The target is an excisionase family DNA binding protein from Desulfurobacteriaceae.

Target sequence: MPKELFNVKVYSVKEIARLLGKSESTIRRYIYDGQLGAIQIGREYLIPESELFAFIKKNQTKPNIWR

Starting nanobody, numbered sequentially like the target: QVQLVESGGGSVQAGGSLRLSCAASGNTDNIYVFGWFRQAPGKEREGVAALDSLQRKTYYADSVKGRFTVSLDNAKNTVYLQMNSLKPEDTALYYCAAASLVPPDEALDPSKYKYWGQGTQVTVSA

This is the structural model for those sequences.
Amino acid sequence: MPKELFNVKVYSVKEIARLLGKSESTIRRYIYDGQLGAIQIGREYLIPESELFAFIKKNQTKPNIWR
Amino acid sequence: QVQLVESGGGSVQAGGSLRLSCAASGNTDNIYVFGWFRQAPGKEREGVAALDSLQRKTYYADSVKGRFTVSLDNAKNTVYLQMNSLKPEDTALYYCAAASLVPPDEALDPSKYKYWGQGTQVTVSA
Repeated sequence: MPKELFNVKVYSVKEIARLLGKSESTIRRYIYDGQLGAIQIGREYLIPESELFAFIKKNQTKPNIWR
Repeated sequence: QVQLVESGGGSVQAGGSLRLSCAASGNTDNIYVFGWFRQAPGKEREGVAALDSLQRKTYYADSVKGRFTVSLDNAKNTVYLQMNSLKPEDTALYYCAAASLVPPDEALDPSKYKYWGQGTQVTVSA
């Protein structure tokens, strides 16, 4: 029956690309280089939300006050 | 686990200005998107303005472009909505909302936001 997988957000490469404003090939490079943690199932990557947030914190500059 | 508290609402004559504030507290560590929404009596809640601090972009409903400005003071964890040239049709209950991440084309979609404030009333008289 359904379990923690339905309560744990995972993202596809396409979704990450949209959220970060990058190309899918760029996201795959981050995974290949070990910068973005992912689970590989066949030819697809599933990125746990915790790995996405860890990646963002490691690579994000602080936002400025936007006008 | 994130609390949002709006303030700054009130009554003003048409043409006037108000600045709404939204103080965020709790675990804001992974919160990158803030939105302002409004709901007038008998109408659906609608997106007014949003700020994506990760992508450094702001979004506005067509009805408020050029009149409203959303901003973030990250040191205070406070989001502002400066409302200028107010019109009677701007009368509504205004809500602050927050989310971790929202796709850019969905920044004004209320269903994409997880945390919500209680709202602050803005009333614009003719």

Every structure and outcome here is computed, so each verdict reflects a prediction rather than a laboratory measurement.

Problem: Does changing the binder's P to L at position 104 leave predicted binding intact?

Solution: Yes, essentially untouched. In CDR3, P104 only grazes the target's R18, and leucine finds no lasting partner, so little seems to be at stake. The starting design remains the running best.

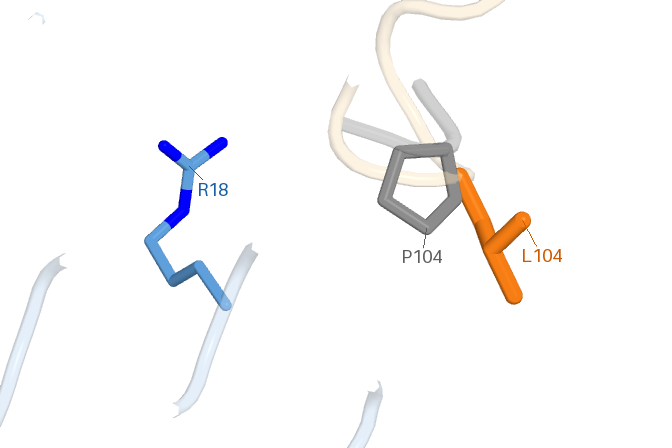
P to L at position 104 beside target R18, with the old side chain gray, the new one orange and the target's residues blue. Only one of the repeated predictions is pictured each time, with dashes for its possible hydrogen bonds; the text goes by what most predictions agree on, which may be fewer bonds.

Problem: How does predicted affinity change with Y to W at position 32?

Solution: It rises. This CDR1 tyrosine rests against the target's I56, while tryptophan covers both I56 and F53. The larger ring probably buries more hydrophobic surface, outweighing a lost salt bridge between binder D29 and target K57. This mutant becomes the running best.

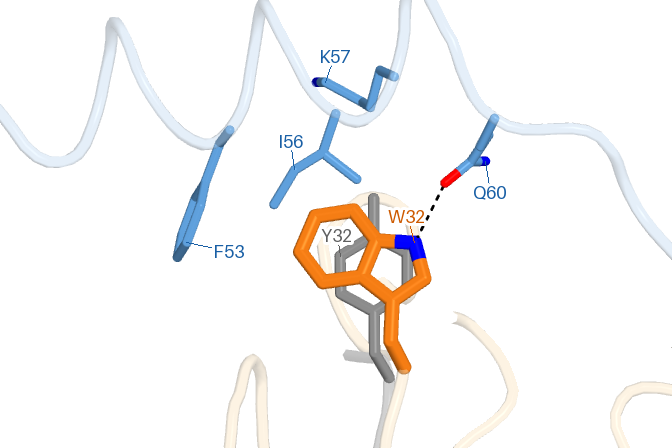
Y to W at position 32, with target F53, I56, K57 and Q60.

Problem: Would N to Y at position 30, plus W to F at position 32, improve on the running best?

Solution: No, it is a large predicted setback. In the running best, binder N30 touches target F53 and hydrogen-bonds to K57, while W32 covers F53 and I56. The mutant cannot be placed reliably on the target, so there are no new contacts to interpret.

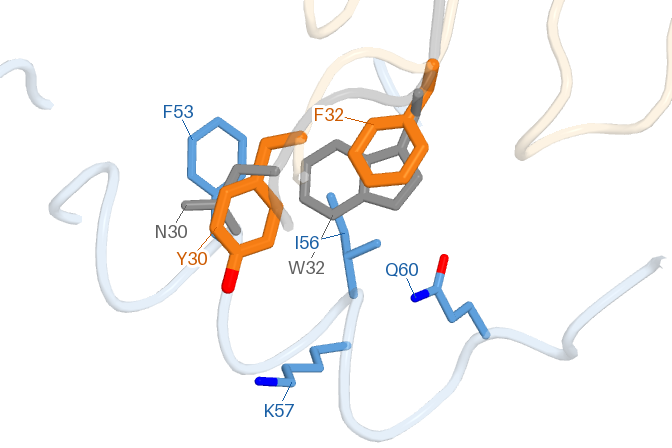
N to Y at position 30 and W to F at position 32, with target F53, I56, K57 and Q60.

Problem: True or false: D to W at position 29, plus W to F at position 32, favors predicted binding.

Solution: False; it strongly disfavors it. Binder D29 only brushes target K57, and again no dependable binding arrangement emerges. Both CDR1 pairs give up W32, which makes that loss a suspect, though neither isolates it.

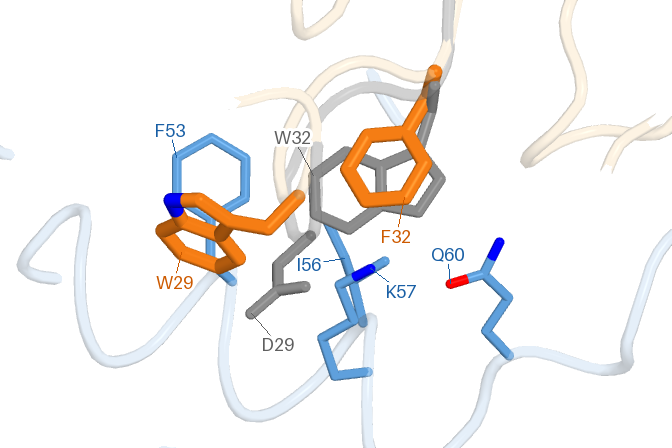
D to W at position 29 and W to F at position 32, with target F53, I56, K57 and Q60.

Problem: Does predicted binding survive L to M at position 101 together with D to P at position 105?

Solution: It is impaired. In CDR3, methionine keeps leucine's hydrophobic partners, target L19, L52, F53 and I56. Proline gives up the salt bridge from D105 to target R18 and stiffens the backbone. That may be the cost, but the more flexible methionine could contribute too.

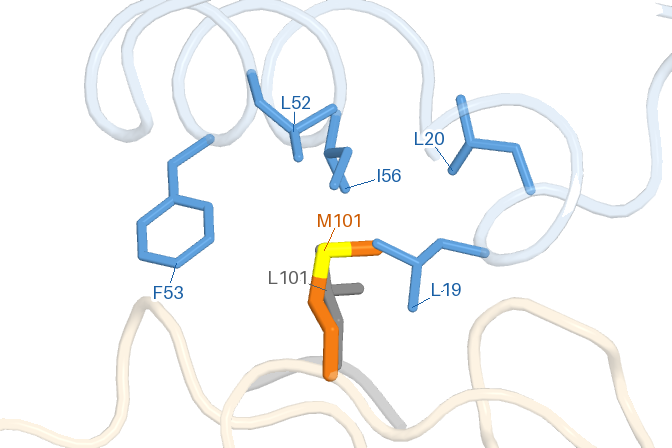
L to M at position 101, with target L19, L20, L52, F53 and I56.

Problem: What happens to predicted affinity with P to F at position 103?

Solution: It goes up. Proline touches target R18 and L19, and phenylalanine extends that reach to P2 and E15. Binder Q55 also gains contact with L19 and a hydrogen bond to R18's backbone, although binder E106 loses its salt bridge to R18. The flat ring plausibly fits well against leucine and the carbon stretches of the charged side chains. This is the new running best.

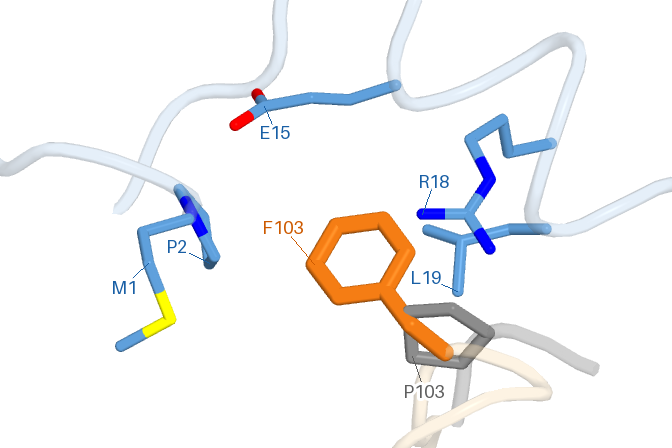
P to F at position 103, with target M1, P2, E15, R18 and L19.

Problem: Would F to W at position 103 give us a better design?

Solution: No, the prediction is far worse. Tryptophan still meets target E15, R18 and L19 but misses P2, and binder Q55 stops nestling against L19. The bulkier ring may fit awkwardly, though these small contact changes hardly explain so large a drop.

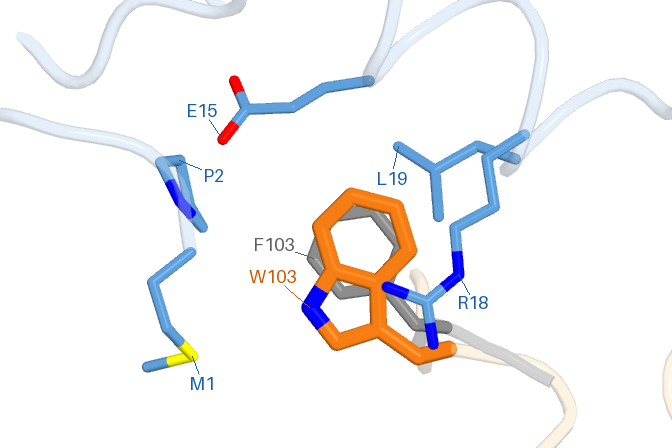
F to W at position 103, with target M1, P2, E15, R18 and L19.

Problem: True or false: F to D at position 103 is expected to favor binding.

Solution: False; it is expected to weaken it. Aspartate forms a salt bridge with target R18 but abandons P2, E15 and L19, and binder Q55 loses its packing with L19. One charge pair apparently cannot replace the ring's broad coverage.

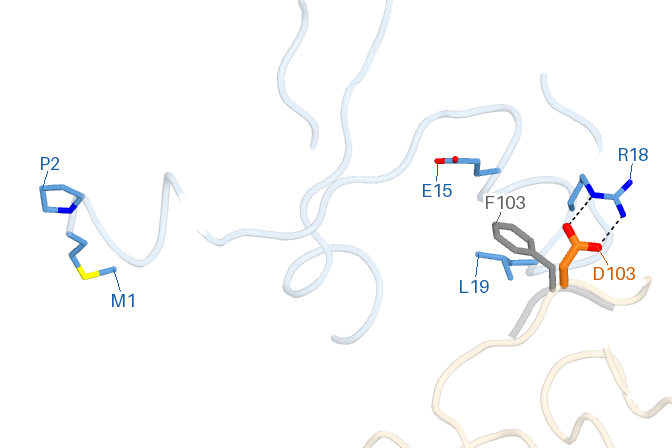
F to D at position 103, with target M1, P2, E15, R18 and L19.

Problem: Do L to Q at position 54 and Q to M at position 55 preserve predicted binding?

Solution: Yes, with little change. In CDR2, Q54 keeps leucine's contact with target I56, adds L20 and Q60, and hydrogen-bonds to L19's backbone and, through its own backbone, to Q60. M55 still touches L19 and L20 but loses glutamine's hydrogen bonds to the backbone of R18 and L19. Gains and losses seem to cancel, and the running best stands.

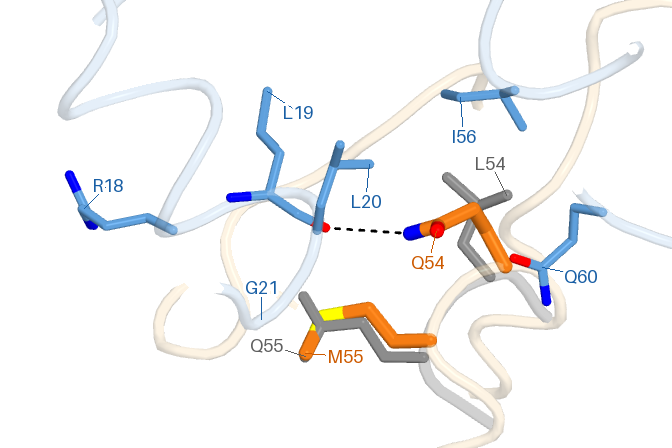
L to Q at position 54 and Q to M at position 55, with target R18, L19, L20, G21, I56 and Q60.

Problem: Describe the change in predicted affinity from K to W at position 112.

Solution: It falls sharply. This CDR3 lysine only skims target M1, whereas tryptophan lies against M1 and P2. Binder E106 regains its salt bridge to R18, while binder Q55 loses its packing with L19. The contacts do not account for the fall.

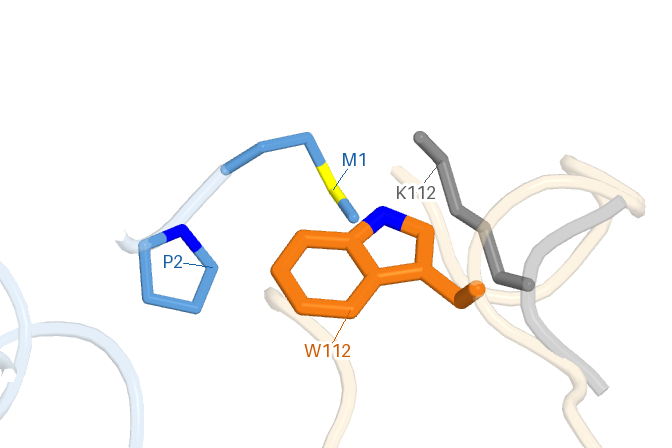
K to W at position 112, with target M1 and P2.

Problem: Would swapping in S to A at position 100 and F to L at position 103 be an upgrade?

Solution: No, it is a major setback in the prediction. Alanine touches target F53 as serine does, while leucine keeps R18 and L19 but misses P2 and E15. Binder Q55 eases off L19, and binder N74 picks up target N64. Reduced coverage may matter, but this pair alone cannot apportion the loss.

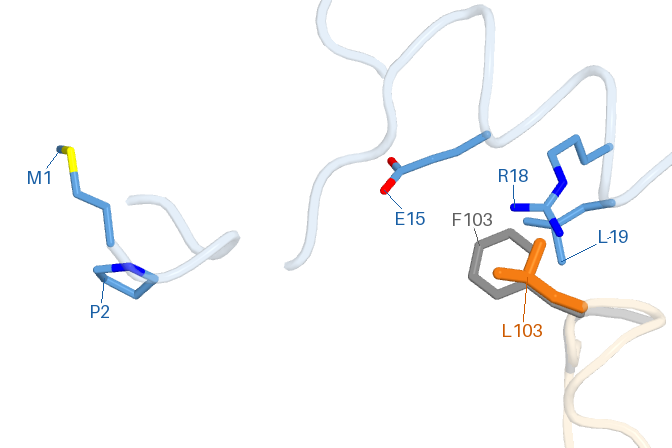
F to L at position 103, with target M1, P2, E15, R18 and L19.

Problem: True or false: R to F at position 56, with S to Y at position 100, helps predicted binding.

Solution: False; it hurts badly. In CDR2, phenylalanine settles against target P63, which arginine scarcely reaches. Tyrosine meets target F53, as serine already does. Crowding is possible, but the contacts offer no clear explanation.

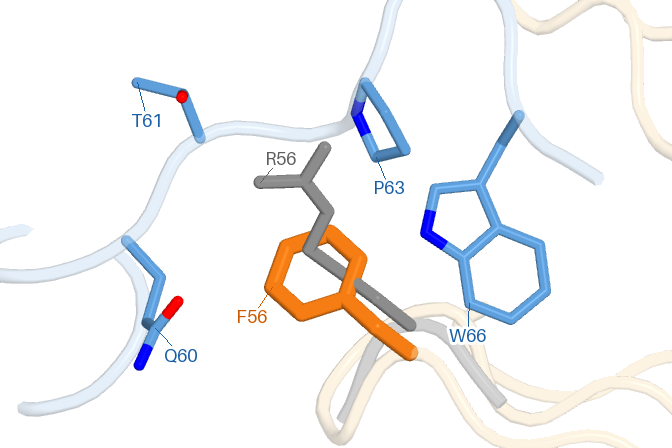
R to F at position 56, with target Q60, T61, P63 and W66.

Problem: Does T to L at position 28 leave computed binding intact?

Solution: Yes, about the same. Neither side chain at this CDR1 position holds a contact with the target, so the added hydrophobic surface presumably goes unused. The running best is unchanged.

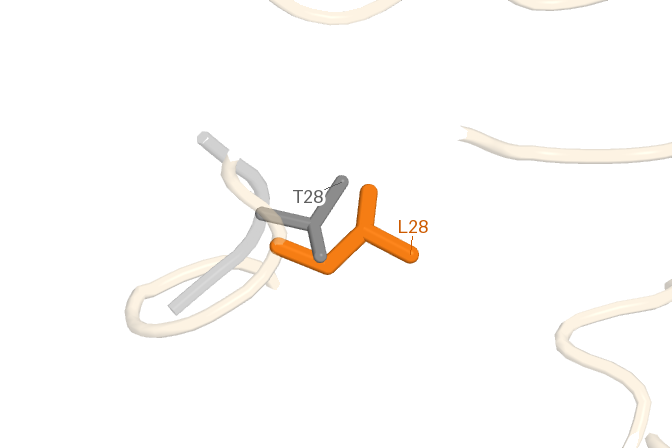
T to L at position 28, with no target residue near enough to draw.

Problem: How does predicted affinity respond to L to N at position 101?

Solution: It drops steeply. Leucine sits among target L19, L52, F53 and I56, and asparagine retains only L19. Binder Q55 also loses target L20, while binder R56 gains a hydrogen bond to T61's backbone. A polar amide is likely a poor match for this greasy patch.

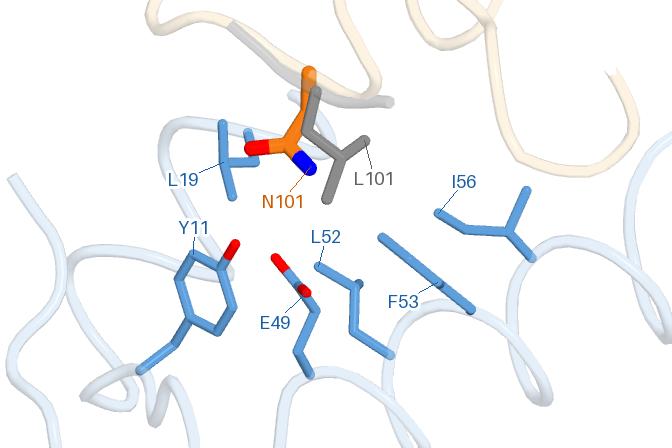
L to N at position 101, with target Y11, L19, E49, L52, F53 and I56.

Problem: Would S to R at both positions 53 and 100 beat the running best?

Solution: No, it is predicted to be much worse. Binder R53 reaches target W66, where serine has no stable partner, and R100 keeps F53 while adding a salt bridge to E49. Contact with target L20 passes from binder Q55 to L54. These gains leave the result unexplained, though extra positive charge may sit poorly near a target rich in lysine and arginine.

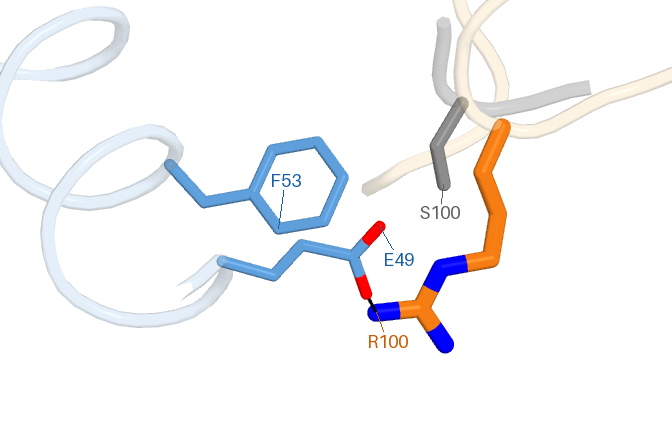
S to R at position 100, with target E49 and F53.

Problem: True or false: F to L at position 103, on its own, favors predicted binding.

Solution: False; it disfavors it. Leucine again misses target P2 and E15, and binder Q55 loses its packing with L19 and its hydrogen bond to R18's backbone. Being hydrophobic is apparently not enough here. The drop is milder than with alanine also at position 100, suggesting that removing that serine carries its own cost.

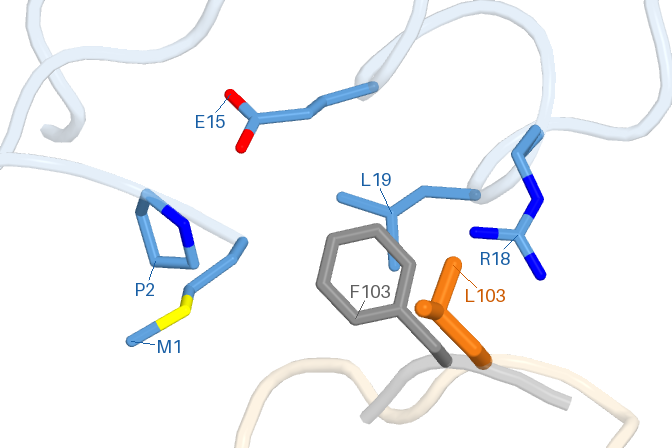
F to L at position 103 alone, with target M1, P2, E15, R18 and L19.

Problem: Does predicted binding hold up under L to I at position 51 and D to S at position 52?

Solution: Yes, and it improves. In the running best, neither CDR2 residue keeps hold of the target. Isoleucine now leans against target W66, and serine just reaches it. Binder L101 gains target Y11, while binder Q55 loses L20 and its hydrogen bond to R18's backbone. A branched hydrophobe with a small, uncharged neighbor may suit the tryptophan, though neither substitution is tested alone. Both join the running best.

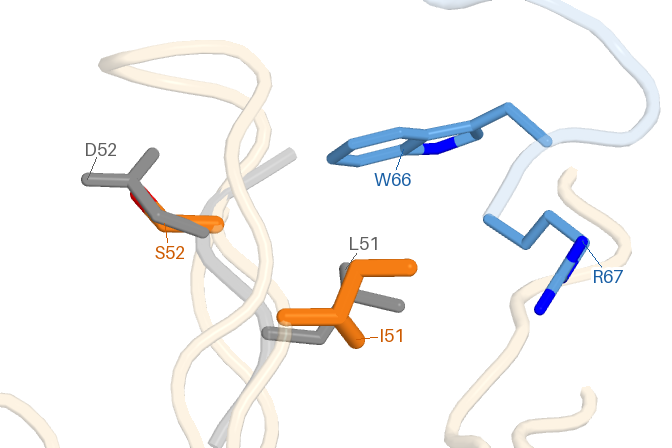
L to I at position 51 and D to S at position 52, with target W66 and R67.

Problem: Describe the effect on predicted affinity of F to R at position 103.

Solution: It falls a long way. Phenylalanine's packing with target E15, R18 and L19 gives way to a positive charge close to R18, and binder D105 loses its salt bridge to that residue. Binder L54 gains target L20, but repulsion and lost packing probably dominate.

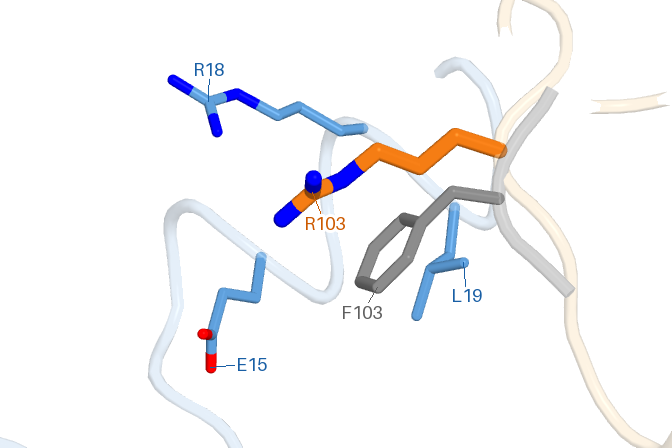
F to R at position 103, with target E15, R18 and L19.

The best design overall carries Y to W at position 32, L to I at position 51, D to S at position 52 and P to F at position 103. It is predicted to bind far better than the start, with moderate confidence in the modelled interface.

Final sequence: QVQLVESGGGSVQAGGSLRLSCAASGNTDNIWVFGWFRQAPGKEREGVAAISSLQRKTYYADSVKGRFTVSLDNAKNTVYLQMNSLKPEDTALYYCAAASLVFPDEALDPSKYKYWGQGTQVTVSA

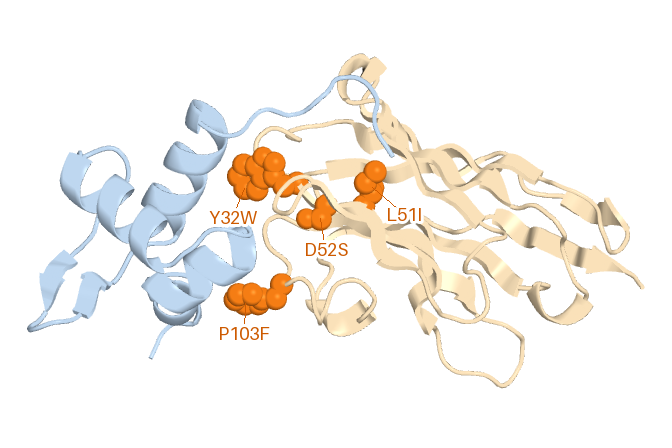
The final complex, with the target pale blue, the binder pale orange and side chains that differ from the start as orange spheres.

For this target, the predictions favor covering the hydrophobic helical surface around L19, L52, F53 and I56, using the binder's leucine at 101 and tryptophan at 32. Beside target E15, R18 and L19, they prefer phenylalanine at binder position 103 over every alternative tried, with D105 nearby to pair with R18. Along the target's tail, they favor the binder's I51 and S52 together near W66, and the final model adds hydrogen bonds from CDR2 and the framework to that stretch.

Serine at binder position 100 looks worth keeping, although its replacements all come in pairs, while positions 28 and 104 accept leucine without benefit. The predictions discourage a polar residue at 101, positive charge at 103 and tryptophan at 103 or 112. Extra bulk or a new salt bridge is no guarantee of better predicted binding.